Scientist: The target is threonylcarbamoyl-AMP synthase from Anopheles: MFSSNIISSVLTRLVVSSMKQTHKHRYSTRTRQNYTDANRKPYTLRYAPKDVKEQESKVISTNRKDAKAIAVAKLQAGEVIAIPTDTVYGLTCSANNPEAIHRLYNIKGRHELKPVAICVASIEDVRQWGETDHLNDELLGELFPGAVTLVVRRSSKLNNPALNPGVANIGIRITENKFIQHVCEAFQQPIALTSANKSSSKSTLNVEEFKELWGELGAVFDGGQLGLSEEQRAASTVIDLSEPERYKIIRWGVSVEKIIKTVERHNFRAAE

The starting minibinder is: MSRILRQLKEYIEKMENGEPLDPWAFDDDGGGLLTGEDEPDKGLSPEERERRRRRREENRQRHLRILRAMYRRIKRQAQ

The two are predicted to dock like this:
């Protein structure tokens, strides 16, 4: 059994890896051209499942200089992609695109009534998509970025009817992973985010563990091995802060002890 | 027992008993572990249904092991 510091070790490794990617000279015209081409096909599915050779060409290292531009282009085209997070690999698509949401649920084999969280780039975005007037900036800055999904009442601005129909709340993340943060910043819209696995299957820590899905995805962004232990397959902690001064732990995931201490320091108490 | 440990113990007991959990517990859907028969089974052979049931049980047991380890760690830190 690994110690409670395993999550800290993974985060430290990710930070060091990100620091090696410091040069910003790779916004080439060719990268933008690829981005533009993806936007010109609103009705055409760019990726249908095909033979194995095309499936293997979909795997893209997050260290490739054009990887972020490719990810943004796929999201803009309404495609579903796989992406590393600070916990497990995720499947993601534009939260504002109804066809993309349906595609995500079909790929995962997910029951339509199970809600999906969104991932955003900043606390300002959290406040745009969720009702957070009762949550001060210090609290949000201590929770985000991190392995936490914050459940609050959904803002009317988050208006895609295919996203969690009939659900009054919304789960929001800012993941602590440099690649997905940069993709979110560049995409400028929320992305729906869930674990990269068929429904009922084990969550995944490397891209090979969900190879059965590769043919259905627009791209697979390979950030390497995310964890080594079964405890690291625990996803984010889900905490409901929709009511003033009350919290409820909906899912006991990574970092839950730190998250509880944080909200209690800000005068939140456990709900009954 | 601390309020944190009480909350975690109640959560573990719900999972042990197969009791329904909040739908937001499934946003990652890292296994259909939490509500049992809420997944569509239409068109599945008896063998496919059994494989799906076994996978859900394996995921439930895996999550329980993680939660029980968490409980022991938090309890030790409170001492």
């Amino acid at each position: 059994m690994f110690s409670s510091n395993i999550i800290s070790s993974v985060l430290t490794r990710l930070v060091v890896s990100s620091m090696k990617q410091t040069h910003k000279h790779r916004y080439s015209t060719r990268t933008r051209q690829n981005y533009t081409d993806a936007n010109r096909k609103p009705y055409t599915l760019r990726y249908a499942p095909k033979d194995v050779k095309e499936q293997e060409s979909k795997v893209i290292s997050t260290n490739r200089k054009d990887a972020k531009a490719i990810a943004v282009a796929k999201l803009q085209a309404g495609e579903v992609i796989a992406i590393p997070t600070d916990t497990v690999y995720g499947l993601t698509c534009s939260a504002n695109n109804p066809e993309a949401i349906h595609r995500l649920y079909n790929i995962k084999g997910r029951h339509e009534l199970k809600p999906v969280a969104i991932c955003v780039a900043s606390i300002e975005d959290v406040r745009q998509w969720g009702e957070t007037d009762h949550l001060n900036d210090e609290l949000l800055g201590e929770l985000f970025p991190g392995a936490v999904t914050l459940v609050v009442r959904r803002s009317s601005k988050l208006n895609n009817p295919a996203l969690n129909p009939g659900v009054a709340n919304i789960g929001i993340r800012i993941t602590e992973n440099k690649f997905i943060q940069h993709v979110c910043e560049a995409f400028q819209q929320p992305i729906a985010l869930t674990s990269a696995n068929k429904s009922s299957s084990k969550s995944t820590l490397n891209v090979e563990e969900f190879k059965e899905l590769w043919g259905e995805l627009g791209a697979v962004f390979d950030g390497g091995q995310l964890g080594l232990s079964e405890e690291q397959r625990a996803a984010s902690t889900v905490i409901d802060l929709s009511e003033p001064e009350r919290y409820k732990i909906i899912r006991w995931g990574v970092s839950v002890e730190k998250i509880i201490k944080t909200v209690e320091r800000h005068n939140f108490r456990a709900a009954e | 027992m601390s309020r944190i440990l009480r909350q975690l113990k109640e959560y573990i007991e719900k999972m042990e008993n197969g009791e329904p959990l909040d739908p937001w517990a499934f946003d990652d859907d890292g296994g259909g572990l939490l509500t049992g028969e809420d997944e569509p089974d239409k068109g599945l052979s008896p063998e496919e249904r059994e494989r799906r049931r076994r996978r859900r049980e394996e995921n439930r047991q895996r999550h329980l092991r993680i939660l029980r380890a968490m409980y022991r760690r938090i309890k030790r830190q409170a001492q």

Nothing here is measured: every structure and every effect on binding is a model's prediction.

What does K42P+R62F+I66R do to the binder?

Colleague: Predicted binding is improved, making this mutant the template. In the binder's second helix, F62 packs against target E230 and R233, whereas R62 lay against target K202, a like charge. Position 66 leaves target E230 and E231 for A234, and the arginine hydrogen-bonds to the target's W252 backbone. Loop position 42 makes no lasting contact either way. The pose shifts, and no single change can be credited.

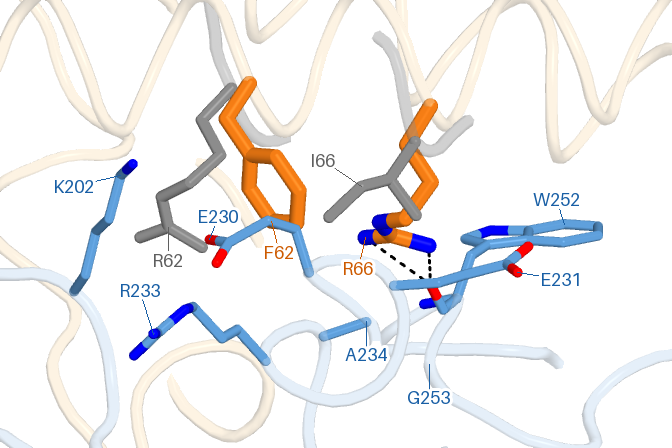
I66R and R62F near target K202, E230, R233, A234 and W252, with old side chains gray, new ones orange and target residues blue. Throughout, dashed lines are the polar contacts of just the one model drawn; the text counts only contacts that most of the models share.

Scientist: What about F26Y+D27V+E39D, in the loop?

Colleague: The modelled interface improves, so these changes join the template. D27 formed a salt bridge with target R251; V27 instead packs on target P115, V116 and A117, a nonpolar patch that plausibly suits valine. Y26 keeps the backbone hydrogen bond to target R110, and D39 only grazes the surface. As the binder shifts, its D28 gains a salt bridge to target K108, and its D29 new hydrogen bonds.

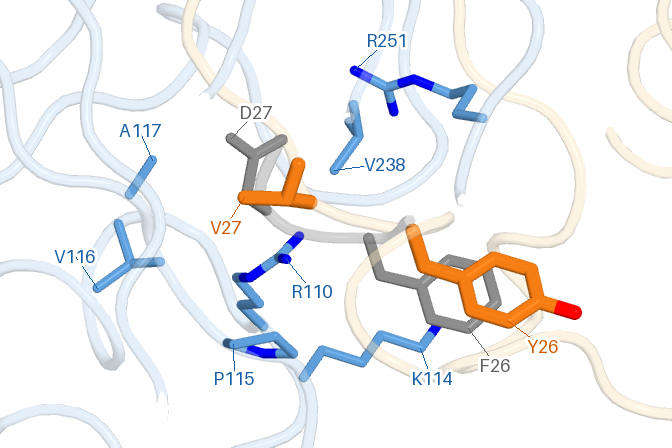
D27V and F26Y beside target R110, P115, V116, A117 and R251.

Scientist: How does L8M+A25Q+R66A fare?

Colleague: Predicted affinity is far lower, and the template stands. A66 is too short to keep arginine's contacts with target A234 and W252. In the loop, Q25 loses alanine's packing on target I250, while M8, in the first helix, still rests on W252. The pose moves and binder Q7 loses its backbone partners on the target, so several losses may contribute.

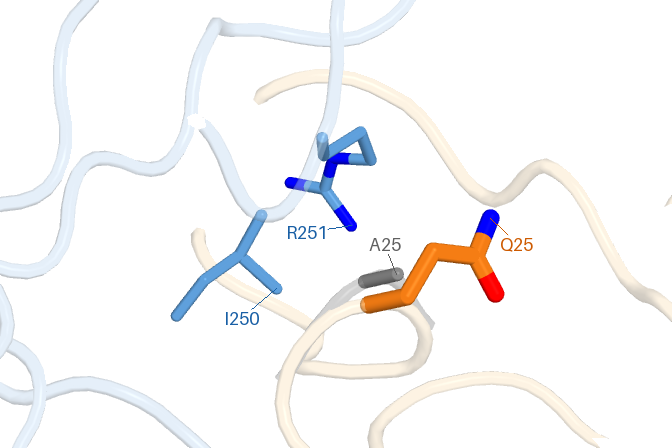
A25Q beside target I250 and R251.

Scientist: And D28N+L33Y+R52F?

Colleague: Predicted binding is essentially unchanged, so the template is kept. Neutral N28 gives up the salt bridge to target K108 but still hydrogen-bonds to target S195, suggesting that the charge is dispensable. Y33 in the loop barely reaches the target, like the leucine before it. In the second helix, F52 packs on target S200 as arginine did.

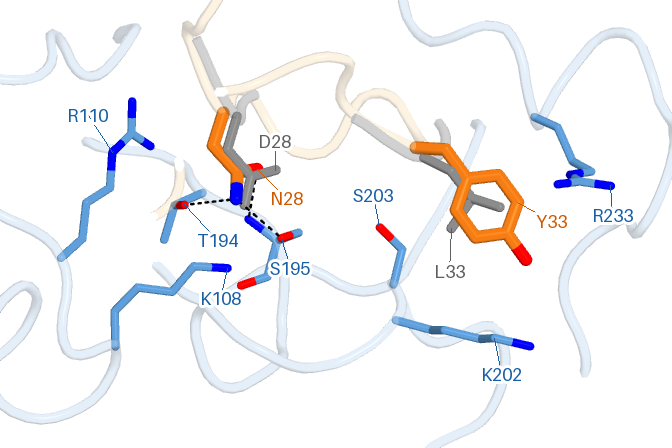
D28N and L33Y with target K108, T194, S195 and R233.

Scientist: What happens with I4F+W24I?

Colleague: The modelled interface deteriorates, and both are dropped. W24 fills a largely nonpolar pocket lined by target P115, V151, V167, N169, I170, G171 and I250; the smaller isoleucine reaches only V151 and I250. In the first helix, F4 keeps target W252 and I260 but loses Y247 and A270. The emptier pocket is a likely cause, though I4F and a shifted pose may contribute.

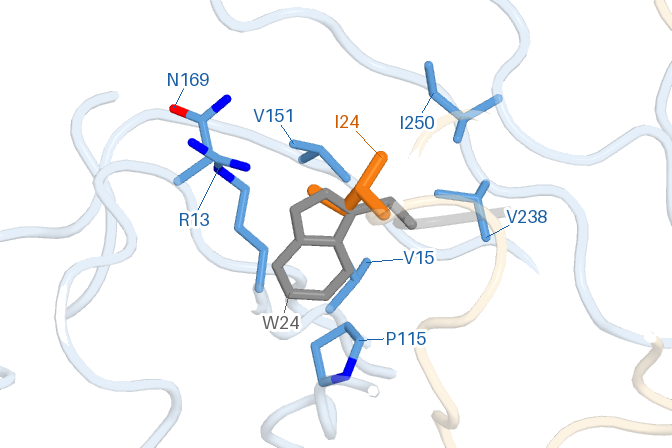
W24I among target P115, V151, N169 and I250.

Scientist: Does L33F+E37D+I74F make a difference?

Colleague: Predicted affinity stays about level, so none is adopted. F33 settles against target V88, L228 and Q232, among others. F74, in the second helix, packs on target W252, E257 and I260, where isoleucine only brushed E257. Loop residue 37 trades a hydrogen bond to target S200 for a salt bridge to target K114. The contacts don't explain why this extra packing brings no gain.

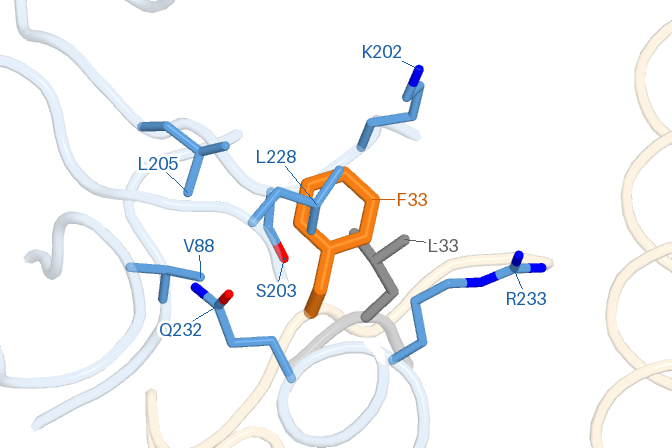
L33F near target V88, K202, S203, L228 and Q232.

Scientist: What comes of P20W+V27P+M70H?

Colleague: Predicted binding is sharply reduced, leaving the template as it is. P27 loses valine's packing on the nonpolar patch and its backbone hydrogen bond to target R251. Proline has no amide hydrogen and restricts the backbone, which may disrupt the loop. W20 gains packing on target H111 and K114, and H70 in the second helix adds a hydrogen bond to target E257, but the pose shifts and binder W24 loses target I250.

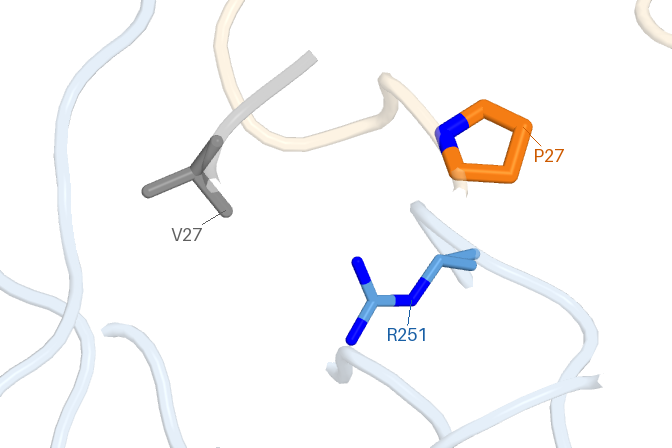
V27P beside target R251, with the old binder laid onto the new pose.

Scientist: How about I4V+Y11F+R52E?

Colleague: The modelled interface is no better or worse, and the template stays. Of isoleucine's partners, V4 retains only target W252. F11, also in the first helix, packs on target R251 and W252 as tyrosine did, so the hydroxyl seems unnecessary. E52 loosens its contact with target S200, apparently at little cost.

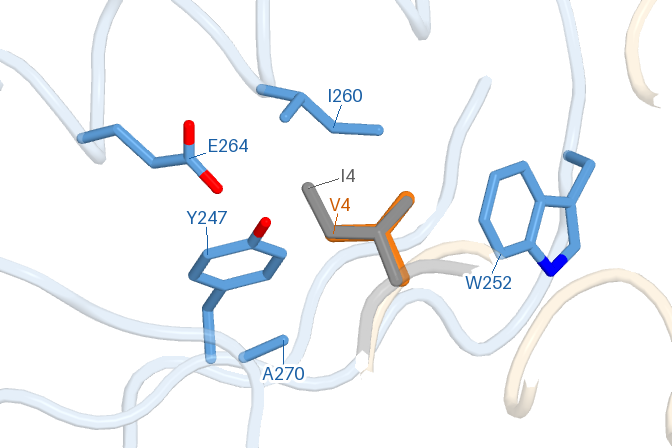
I4V near target Y247, W252, I260 and A270.

Scientist: What does V27M+F62R+R66I give?

Colleague: Lower predicted affinity, so it is set aside. Positions 62 and 66 revert to their starting residues: R62 forms a salt bridge with target E230, but I66 has no stable partner. The longer M27 leaves target P115 and reaches T149, G171 and V238. The pose shifts, and binder Q7 again loses its hydrogen bonds. Losing R66 is one plausible cause.

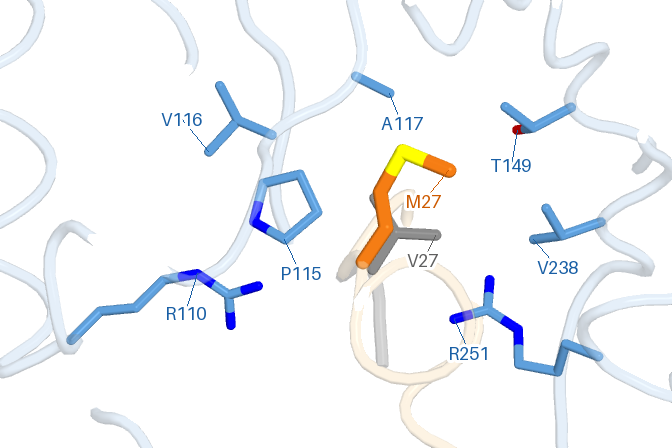
V27M among target P115, V116, A117, T149 and V238.

Scientist: And P20K+G30Y+F62Y?

Colleague: Predicted binding holds about steady, and the template is retained. In the loop, K20 gains a salt bridge to target E112, and Y30 swaps glycine's backbone hydrogen bond to target T87 for packing on V88, A235 and R251. However, Y62 leaves target R233, and binder D28 loses several contacts in the shifted pose. Gains and losses may cancel.

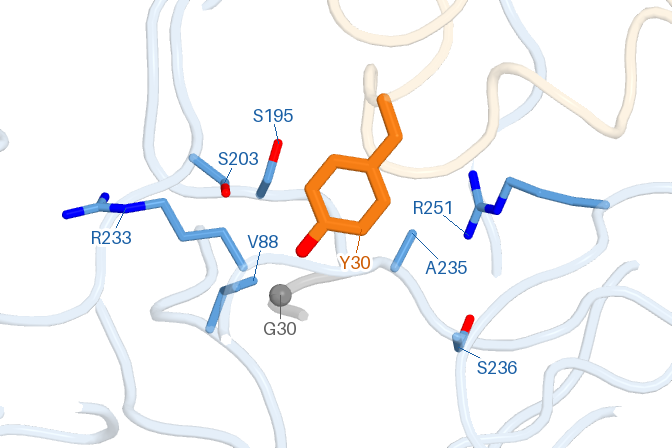
G30Y near target V88, A235 and R251, with the old binder laid onto the new pose.

Scientist: What is the effect of N17V+L34I+R66K?

Colleague: Predicted binding is reduced, so these are discarded. Position 17 in the first helix stays clear of the target, and I34 in the loop packs on target R251 like leucine. The clearest difference is that K66 keeps the charge but loses target A234 and the hydrogen bond to W252. That suggests arginine's reach and guanidinium group matter more than charge alone.

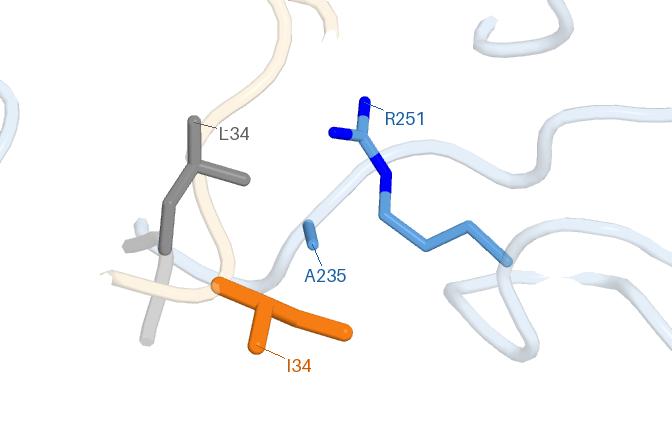
L34I beside target A235 and R251.

Scientist: How does E37D+R52L compare?

Colleague: Predicted affinity is much the same, and so the template remains. The shorter D37 again exchanges the backbone of target S200 for a salt bridge to K114, while L52 only skims S200. Binder D38 and R55 pick up contacts, so this polar region seems to accept alternative arrangements.

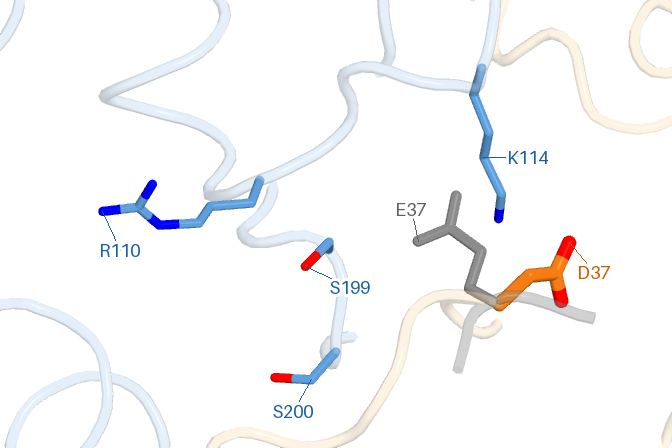
E37D near target K114, S199 and S200.

Scientist: What about L34P+D38G?

Colleague: The modelled interface is about as good as before, and neither is kept. P34 loses the packing on target R251, G38 loses the salt bridge to target K114, and the pose shifts. Both loop contacts appear expendable.

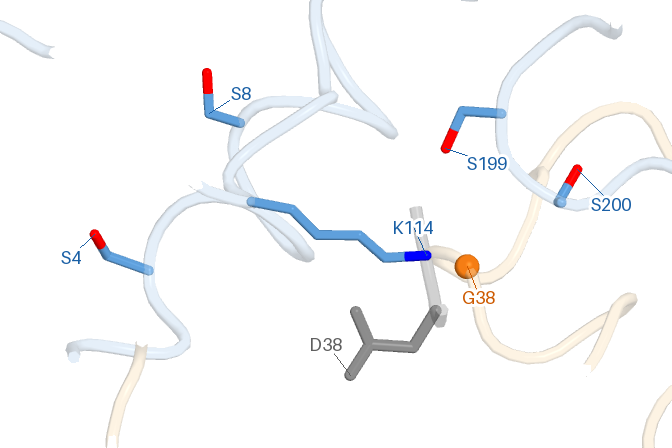
D38G near target K114, S199 and S200.

Scientist: And R3P+T35V?

Colleague: Predicted affinity is higher, and this mutant becomes the template. R3, at the start of the first helix, sat close to target R246. P3 removes that like-charge pairing and keeps the packing on target A270 and E272, though a hydrogen bond to A270 goes. Position 35 has no lasting contact, but nearby binder L33 gains a backbone hydrogen bond to target R233. Relieved repulsion is plausible, but the two changes aren't separated.

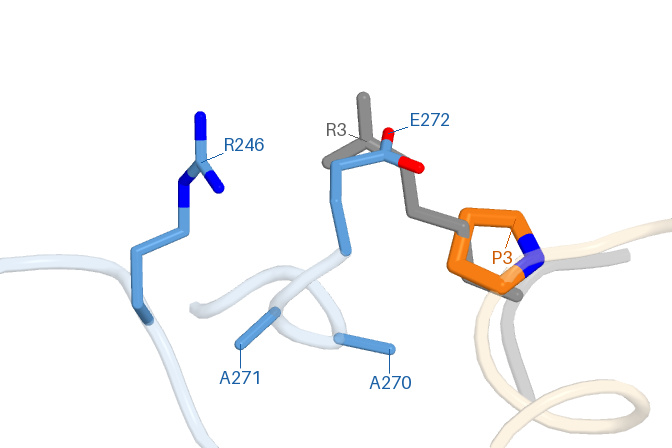
R3P near target R246, A270 and E272.

Scientist: Which design comes out best overall?

Colleague: The one carrying R3P+F26Y+D27V+T35V+E39D+K42P+R62F+I66R, with a confidently modelled interface and predicted binding far better than at the start: MSPILRQLKEYIEKMENGEPLDPWAYVDDGGGLLVGEDDPDPGLSPEERERRRRRREENRQFHLRRLRAMYRRIKRQAQ

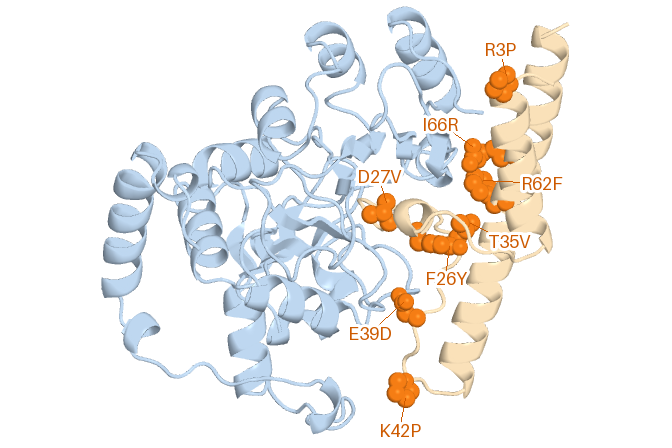
The final complex, with the target pale blue, the binder pale orange and side chains that differ from the start as orange spheres.

Scientist: So what does this target want from a binder?

Colleague: The predictions favor nonpolar side chains at binder positions 4, 8, 11 and 70 around target W252, with Q7 hydrogen-bonding to the neighboring backbone. In the loop, they favor a large aromatic at 24 for the pocket by target V151 and I250, alanine at 25, and valine at 27 against target V116 and A117. A hydrogen-bonding side chain suits 28, and D29, never varied, pairs with target R173 and R251. In the second helix, they favor arginine at 66 for the target's W252 backbone, with phenylalanine at 62 on target R233.

They argue against replacing R66, even with lysine, shrinking W24, putting proline at 27 or placing a positive charge beside target R246, though each lesson comes from combined changes. Positions 33, 34, 37, 38 and 52 look tolerant, and extra contacts alone don't ensure higher predicted affinity.